A phenylalanine sits in the middle of this site on phasin, a bacterial protein, within a long helical surface of leucines, methionines and alanines interspersed with polar side chains. The binder was an 86-residue minibinder with three helices. Every structure here was modelled, and every verdict on binding is a prediction from those models, not a measurement.

Target sequence: MAKTPHAKPESEPAAAAPKMPNPMAAMMPNFDFSKLFSDMKMPAMPGMDVVLAAHRRNLEALSEANRVALEGAQAVARRHMEIMQKTMADVSGQLKSVSVSDAPAARAAKQAELLKQAYESAVTNMRELGDLIQKSNGEAMERLNHRFSEAMDELKTLVAKSKT

Starting binder: LKEFKRLLRAIIAYLNALDDDDDDDDDDDDDDEDDLADEIIKLIDKLKRKVQKKFKNPPGGNPPVFIQEMGGYLKSFEILLIRAKQ

Structure prediction before any mutation:
């Protein structure tokens, strides 16, 4: 009995398609940036300072958008804490105003009214927090939209210059 | 410039696929040299409008998602800029 099982060659080509390690590859999976870069590997032209300046402006815009989003999240957290503190103070004050001398039906009706008011205040507070979130996201988005519009205008200028 | 145009079309097709359409047949199979720059400028304007329309209404919840998406479009711009400078 020959005990020499012929080991099969490893034949697993793992990932044939190279993956971009940036978020753009996640949004454009059918877009092979690595192959495009390989085709464009030409000697650096004297325009490298233009590319570096654009990259710097892009990083600044992204950093600014992240800063605005973080500040907005902090403002939402502060407002949420203020709402919780006021709500607890209001509930505590309303509990002190409930008279034990009231008839049971009147006490139940007062408790139902307090619950209704708490619900309406919670809806209003949720809307306020939602508005703060949307305002912060709008500011961050506007800064990125502005930079993207600038970037597109820069490309158009370069293309138009190549016409002349 | 032809590779620049192909990259722009790929980005626009990706944006169109996100909306609704899985059809990828753009019938641009012959490019004249005298039309290429004007066509690229129109494609740039089209891309600008599609991105601005996509991000016109701020989302209510997830700033890292749209920041990451716009960061990807800015990275694509950097690659296009490198190609344009040759």
């Amino acid at each position: 009995m020959a005990k020499t099982p012929h080991a099969k060659p490893e034949s697993e080509p793992a990932a044939a398609a190279p993956k971009m390690p940036n978020p753009m590859a996640a949004m454009m999976p059918n877009f092979d940036f690595s192959k495009l870069f390989s085709d464009m590997k030409m000697p650096a032209m004297p325009g490298m300072d233009v590319v570096l300046a654009a990259h710097r402006r892009n990083l600044e815009a992204l950093s600014e958008a992240n800063r605005v989003a973080l500040e907005g999240a902090q403002a939402v957290a502060r407002r949420h804490m203020e709402i919780m503190q006021k709500t607890m103070a209001d509930v505590s004050g309303q509990l002190k105003s409930v008279s034990v001398s009231d008839a049971p039906a009147a006490r139940a009706a007062k408790q139902a009214e307090l619950l209704k008011q708490a619900y309406e205040s919670a809806v209003t507070n949720m809307r306020e927090l939602g508005d703060l979130i949307q305002k912060s996201n709008g500011e961050a988005m506007e800064r990125l939209n502005h930079r993207f519009s600038e970037a597109m205008d820069e490309l158009k200028t370069l293309v138009a210059k190549s016409k002349t | 410039l032809k590779e620049f145009k192909r990259l722009l079309r790929a980005i626009i097709a990706y944006l169109n696929a996100l909306d609704d359409d899985d059809d990828d047949d753009d019938d641009d199979d012959d490019d004249d040299e005298d039309d290429l720059a004007d066509e690229i400028i129109k494609l740039i304007d089209k891309l600008k409008r599609k991105v601005q329309k996509k991000f016109k209404n701020p989302p209510g919840g997830n700033p890292p998602v749209f920041i990451q998406e716009m960061g990807g479009y800015l990275k694509s711009f950097e690659i296009l800029l490198i190609r344009a400078k040759q």

## Round 1: position 70

The first swap was glycine in place of Met70, a residue of the binder's third helix that lay against the target's Leu144, Asn145 and Phe148. It was predicted to impair binding. No reliable pose emerged, probably because glycine both removes the hydrophobic cover and weakens a helix.

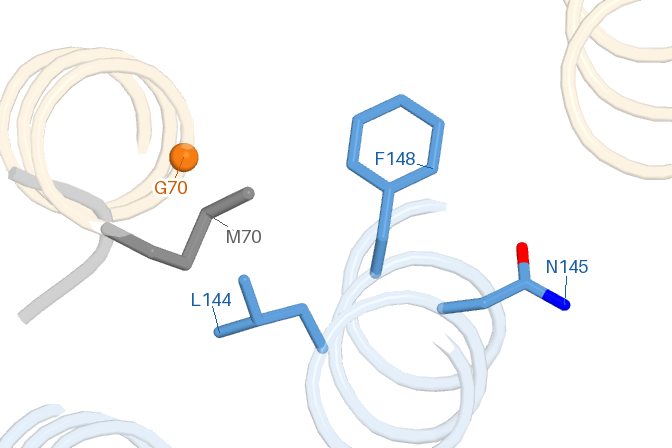
Glycine in place of Met70 near Leu144, Asn145 and Phe148, with the old side chain gray, the new residue orange and target residues blue. Throughout, dashed lines are the polar contacts of just the one model drawn; a bond that most other predictions lack is treated as absent in the text.

## Round 2: positions 69 and 78

Leucine went in place of Glu69, which grazed the target's Met27, and lysine in place of Glu78, which hydrogen-bonded to its His55 and Asn58. Predicted affinity fell, and the binder could not be placed with confidence. Lysine cannot accept hydrogen bonds as glutamate does, a plausible cause, though the leucine may share the blame.

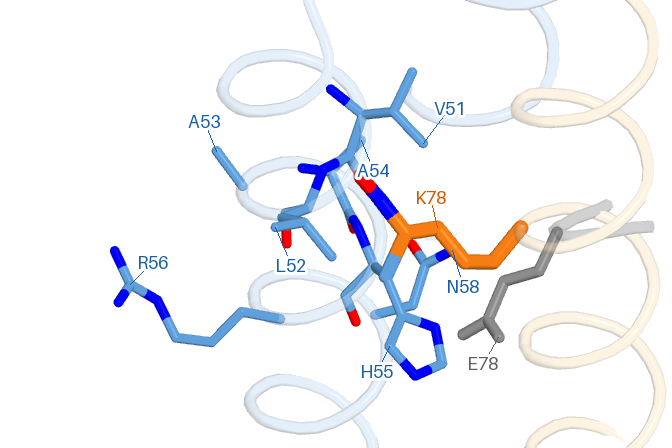
Lysine in place of Glu78, near the target's His55 and Asn58.

## Round 3: positions 74 and 85

This round put phenylalanine in place of Leu74, which touched the target's Asn58, Leu62, Arg147 and Phe148, and leucine in place of Lys85, which touched its Gly47 and Leu158. The pair was predicted to improve binding greatly and became the current lead.

Both positions kept their neighbours, while Phe74 also reached the target's Leu144 and Leu85 its Val50. The ring probably filled its pocket better, and leucine likely suited a nonpolar patch better than a charged group did. Their separate contributions are unknown.

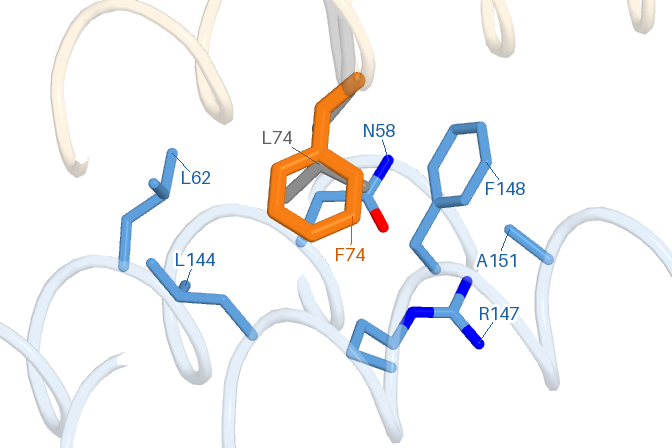
Phenylalanine in place of Leu74, among the target's Asn58, Leu62, Leu144, Arg147 and Phe148.

## Round 4: position 79

Next came leucine in place of Ile79, which only brushed the target's Phe31 and Leu36. The design scored about level with the current lead, which stayed. Leu79 still skimmed Leu36, so this looked like an edge position indifferent to a small change of shape.

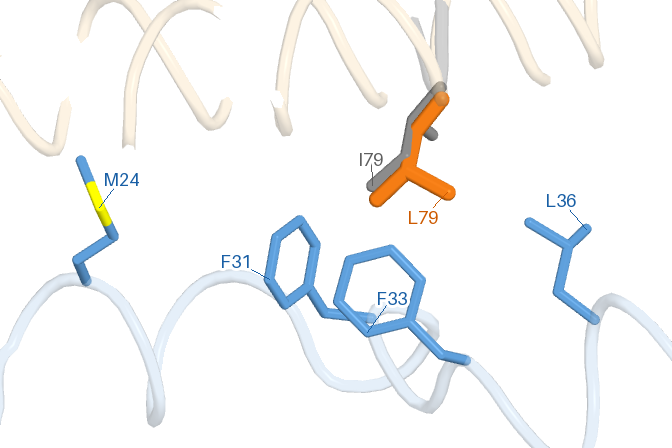
Leucine in place of Ile79, near the target's Phe31 and Leu36.

## Round 5: positions 74 and 82

Histidine was tried in place of Phe74, in the pocket beside the target's Leu62 and Phe148, with leucine in place of Ile82, which rested on its Met40 and Val51. Together they were predicted to destabilize the complex severely, and no dependable pose remained. Burying a smaller, polar ring is the likelier culprit, although it was not tested alone.

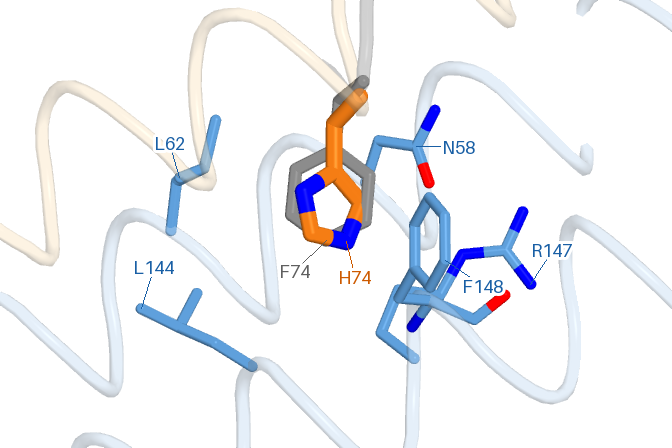
Histidine in place of Phe74, with the target's Leu62, Leu144 and Phe148.

## Round 6: positions 73 and 85

The swaps were glutamine in place of Tyr73, which contacted the target's Met27 and Phe148, and phenylalanine in place of Leu85, on its Gly47, Val50 and Leu158. This was expected to hurt.

The binder shifted, Gln73 found no lasting partner, and the binder's Lys48 lost its hydrogen bond to the target's Ser149. Phe85 touched the same residues as leucine had, so losing the tyrosine ring may have mattered more.

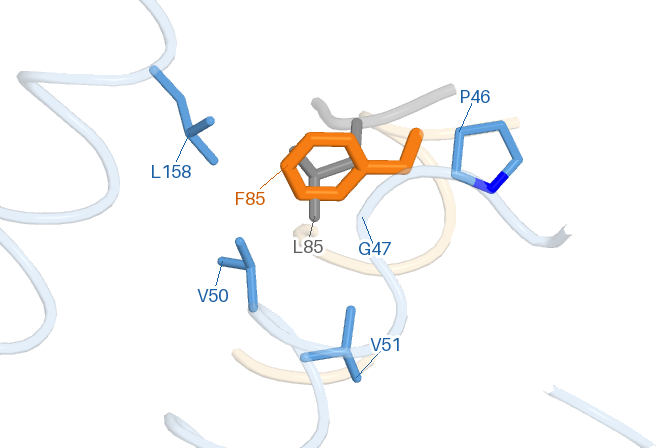
Phenylalanine in place of Leu85, near the target's Gly47, Val50 and Leu158.

## Round 7: position 80

Methionine went in place of Leu80, which leaned on the target's Leu155. Predicted affinity hardly moved, and the current lead was retained. Methionine made the same contact, suggesting that either nonpolar chain would serve.

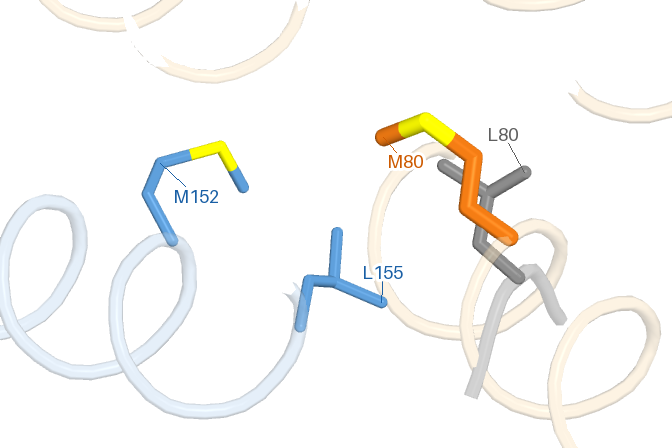
Methionine in place of Leu80, beside the target's Met152 and Leu155.

## Round 8: positions 12 and 18

In the binder's first helix, lysine went in place of both Ile12 and Leu18, neither of which had steady contact with the target. The result was predicted to stabilize the complex and became the current lead.

Lys12 remained unengaged, and Lys18 just reached the target's Ser162. The binder's Tyr14 left Met27 to hydrogen-bond with Ser162, while its Phe4 met Phe148. The helix apparently settled differently, so any benefit was probably indirect.

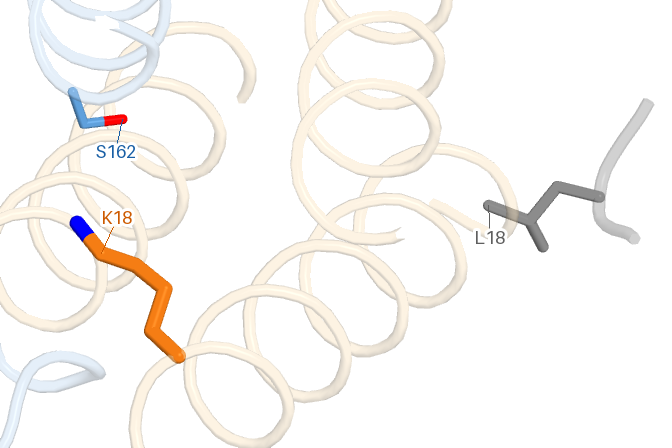
Lysine in place of Leu18 near the target's Ser162, with the old binder laid onto the new pose.

## Round 9: positions 14 and 74

Arginine was tried in place of Tyr14, now bonded to the target's Ser162, and glutamine in place of Phe74, still against its Asn58, Leu62, Arg147 and Phe148. Predicted affinity dropped sharply, with no trustworthy pose. As with histidine, a polar group at 74 probably suited the pocket poorly, but the loss of Tyr14 could also explain it.

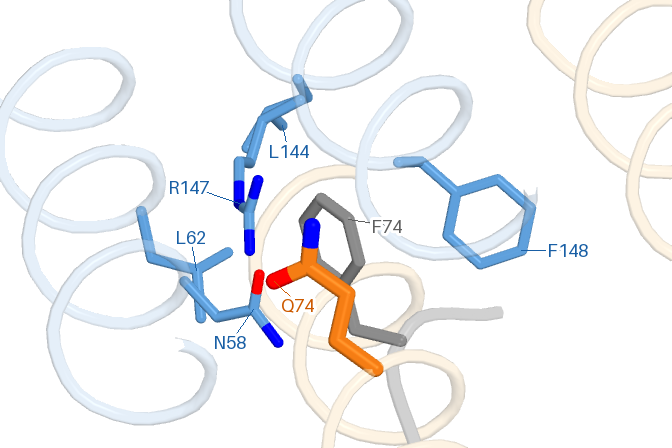
Glutamine in place of Phe74, among the target's Asn58, Leu62, Arg147 and Phe148.

## Round 10: positions 67 and 75

Glutamine went in place of Ile67, which sat on the target's Ala65, Asn66 and Leu144, and alanine in place of Lys75, which touched its Asn30. The design scored far below the current lead in predicted binding.

Gln67 hydrogen-bonded to the Ala65 backbone and still touched Asn66, but lost Leu144. Ala75 merely grazed the target's Met24. The new bond may not have repaid the lost hydrophobic packing, though either swap could be responsible.

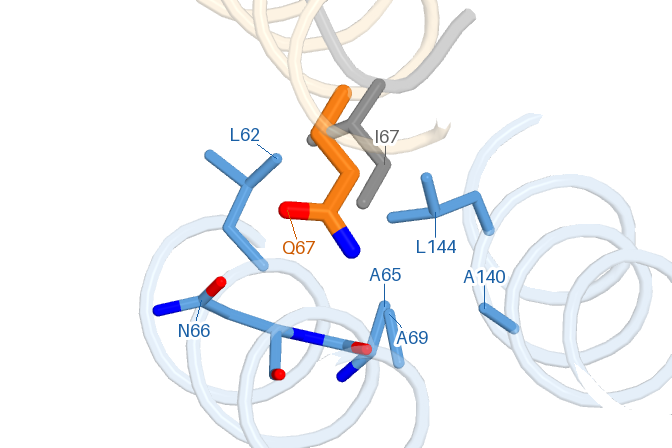
Glutamine in place of Ile67, near the target's Ala65, Asn66 and Leu144.

## Round 11: positions 34 and 67

Here glutamine went in place of Asp34, which brushed the target's Lys163, and valine in place of Ile67, on its Ala65, Asn66 and Leu144. The pair was predicted to impair binding.

Gln34 remained marginal, while Val67 kept only Leu144. Valine is a carbon smaller and probably could not span the patch, although removing a negative charge near Lys163 may also have counted.

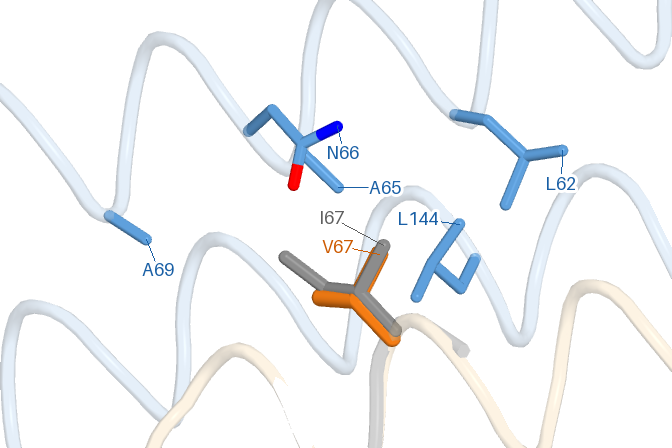
Valine in place of Ile67, with the target's Ala65, Asn66 and Leu144.

## Round 12: positions 55 and 86

Valine was put in place of Phe55, a loop residue on the target's Met141, and tryptophan in place of Gln86, which had no regular partner. These swaps were expected to hurt.

Yet Val55 touched the target's Met141, Glu142 and Asn145, and Trp86 reached its Met45 and Met48. The binder's Ile40 and Ile41 did lose Val159 and Ala160, respectively, but the contacts offer no clear explanation.

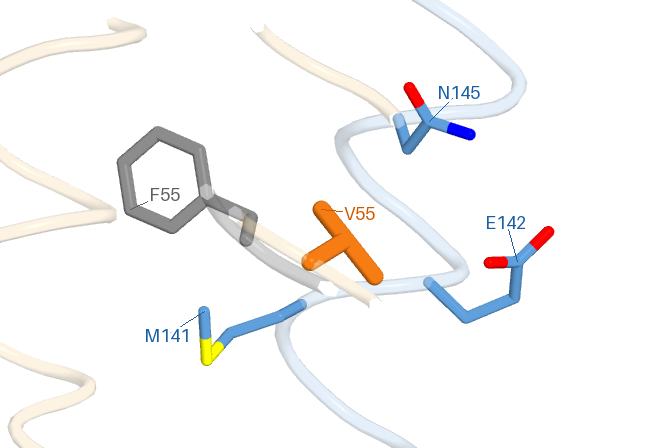
Valine in place of Phe55 near the target's Met141, Glu142 and Asn145, with the old binder laid onto the new pose.

## Round 13: positions 34 and 85

Asparagine went in place of both Asp34, at the fringe of the target's Lys163, and Leu85, on its Gly47, Val50 and Leu158. Predicted affinity fell steeply.

Asn34 still only brushed Lys163. Asn85 hydrogen-bonded to the Gly47 backbone but abandoned Val50 and Leu158. That trade of nonpolar packing for a polar bond seems the likelier cause, without being isolated.

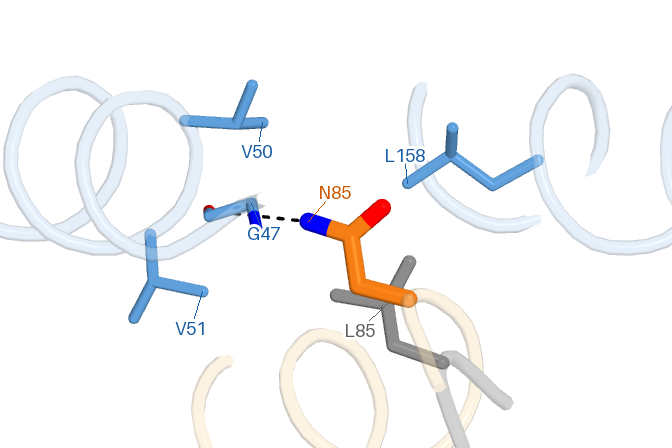
Asparagine in place of Leu85, near the target's Gly47, Val50 and Leu158.

## Round 14: positions 80 and 85

Lysine was tried in place of Leu80, against the target's Leu155, and tyrosine in place of Leu85, against its Gly47, Val50 and Leu158. This was predicted to destabilize the complex badly, and the pose became uncertain. Both swaps brought polar groups to nonpolar surfaces, and tyrosine added bulk, so either could have done the damage.

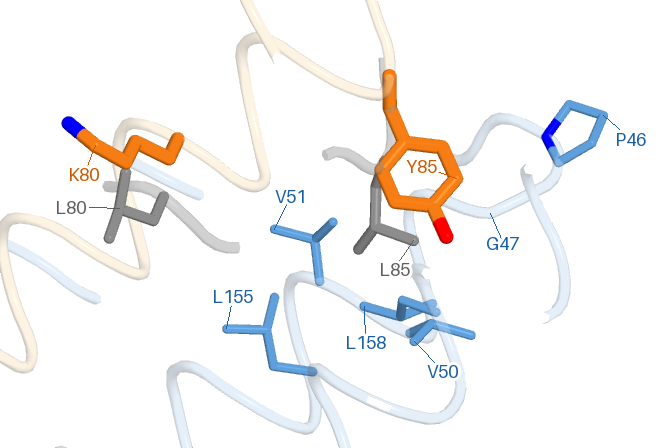
Tyrosine in place of Leu85 and lysine in place of Leu80, near the target's Val50, Leu155 and Leu158.

## Round 15: position 59

Alanine went in place of Pro59, a loop residue that by then had no consistent target contact. The swap was expected to help, and it became the current lead.

Ala59 itself only grazed the target's Gln134. However, the binder's Pro58 gained contact with Gln134 and a backbone hydrogen bond to Asn137, while its Leu47 reached Phe148. Removing a rigid proline probably let the loop seat better.

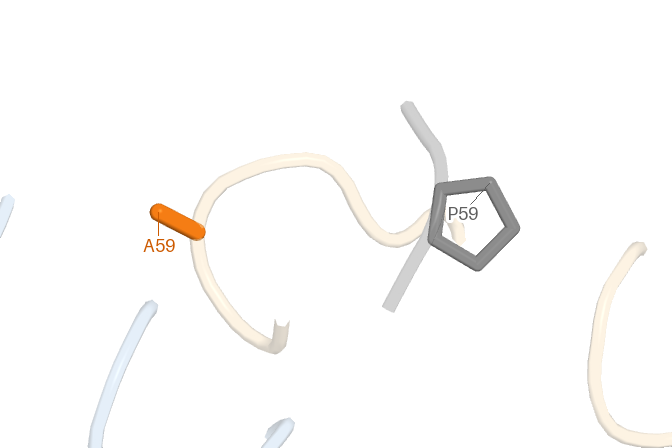
Alanine in place of Pro59, with the old binder laid onto the new pose and no target residue close enough to draw.

## Round 16: positions 58 and 78

The swaps were alanine in place of Pro58, on the target's Gln134, Asn137 and Gly138, and tyrosine in place of Glu78, bonded to its His55 and Asn58. They were predicted to impair binding heavily.

The pose moved, and Ala58 ended up on the target's Met141. Tyr78 lay against its Val51 and His55 without the glutamate's hydrogen bonds. Losing those bonds, the loop's seating, or both probably accounted for the result.

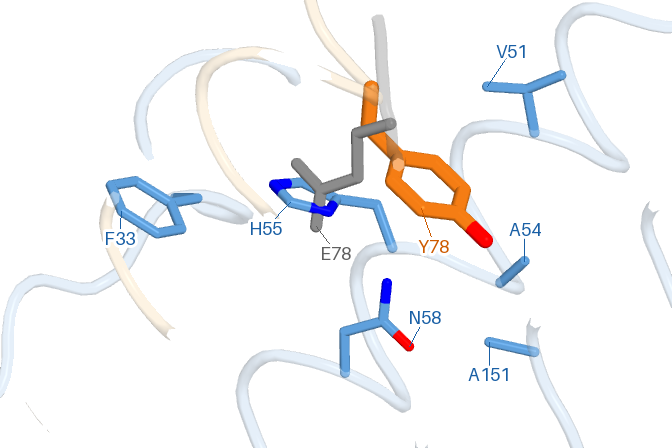
Tyrosine in place of Glu78, near the target's Val51, His55 and Asn58.

## What the predictions favor

The best design came from round 15, carrying Lys12, Lys18, Ala59, Phe74 and Leu85. Its predicted binding was far better than the start's, and its interface was modelled with confidence.

Final binder: LKEFKRLLRAIKAYLNAKDDDDDDDDDDDDDDEDDLADEIIKLIDKLKRKVQKKFKNPAGGNPPVFIQEMGGYFKSFEILLIRALQ

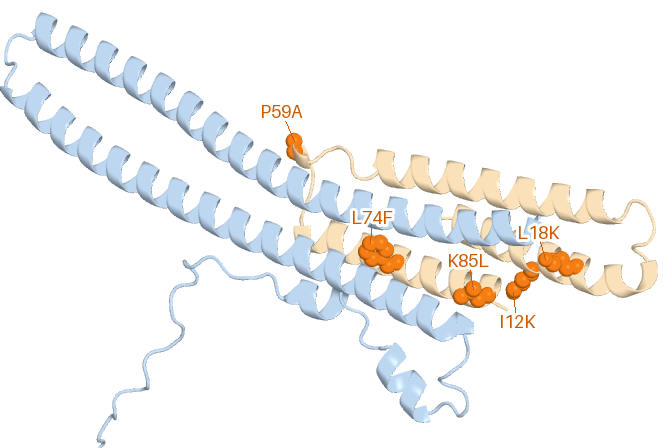
The final complex, with the target pale blue, the binder pale orange and side chains that differ from the start as orange spheres.

The predictions favored hydrophobic cover around the target's Phe148, led by the binder's Met70, Tyr73 and Phe74. They also favored isoleucine at binder position 67, leucine or methionine at 80 against the target's Leu155, and leucine at 85 against its Val50 and Leu158. In the loop, they preferred alanine at 59 beside a retained Pro58.

The favored polar contacts included binder Glu78 with the target's His55 and Asn58. The binder's Asp38, Asp45 and Lys48 formed salt bridges with Lys163, Lys156 and Asp153, respectively, but were never varied.

The predictions argued against glycine at 70, polar side chains at 67, 73, 74, 80 or 85, and replacing Glu78. Most of those warnings came from paired swaps, so they remain inferences. On this target, a new hydrogen bond appeared to be a poor exchange for well-fitted nonpolar packing.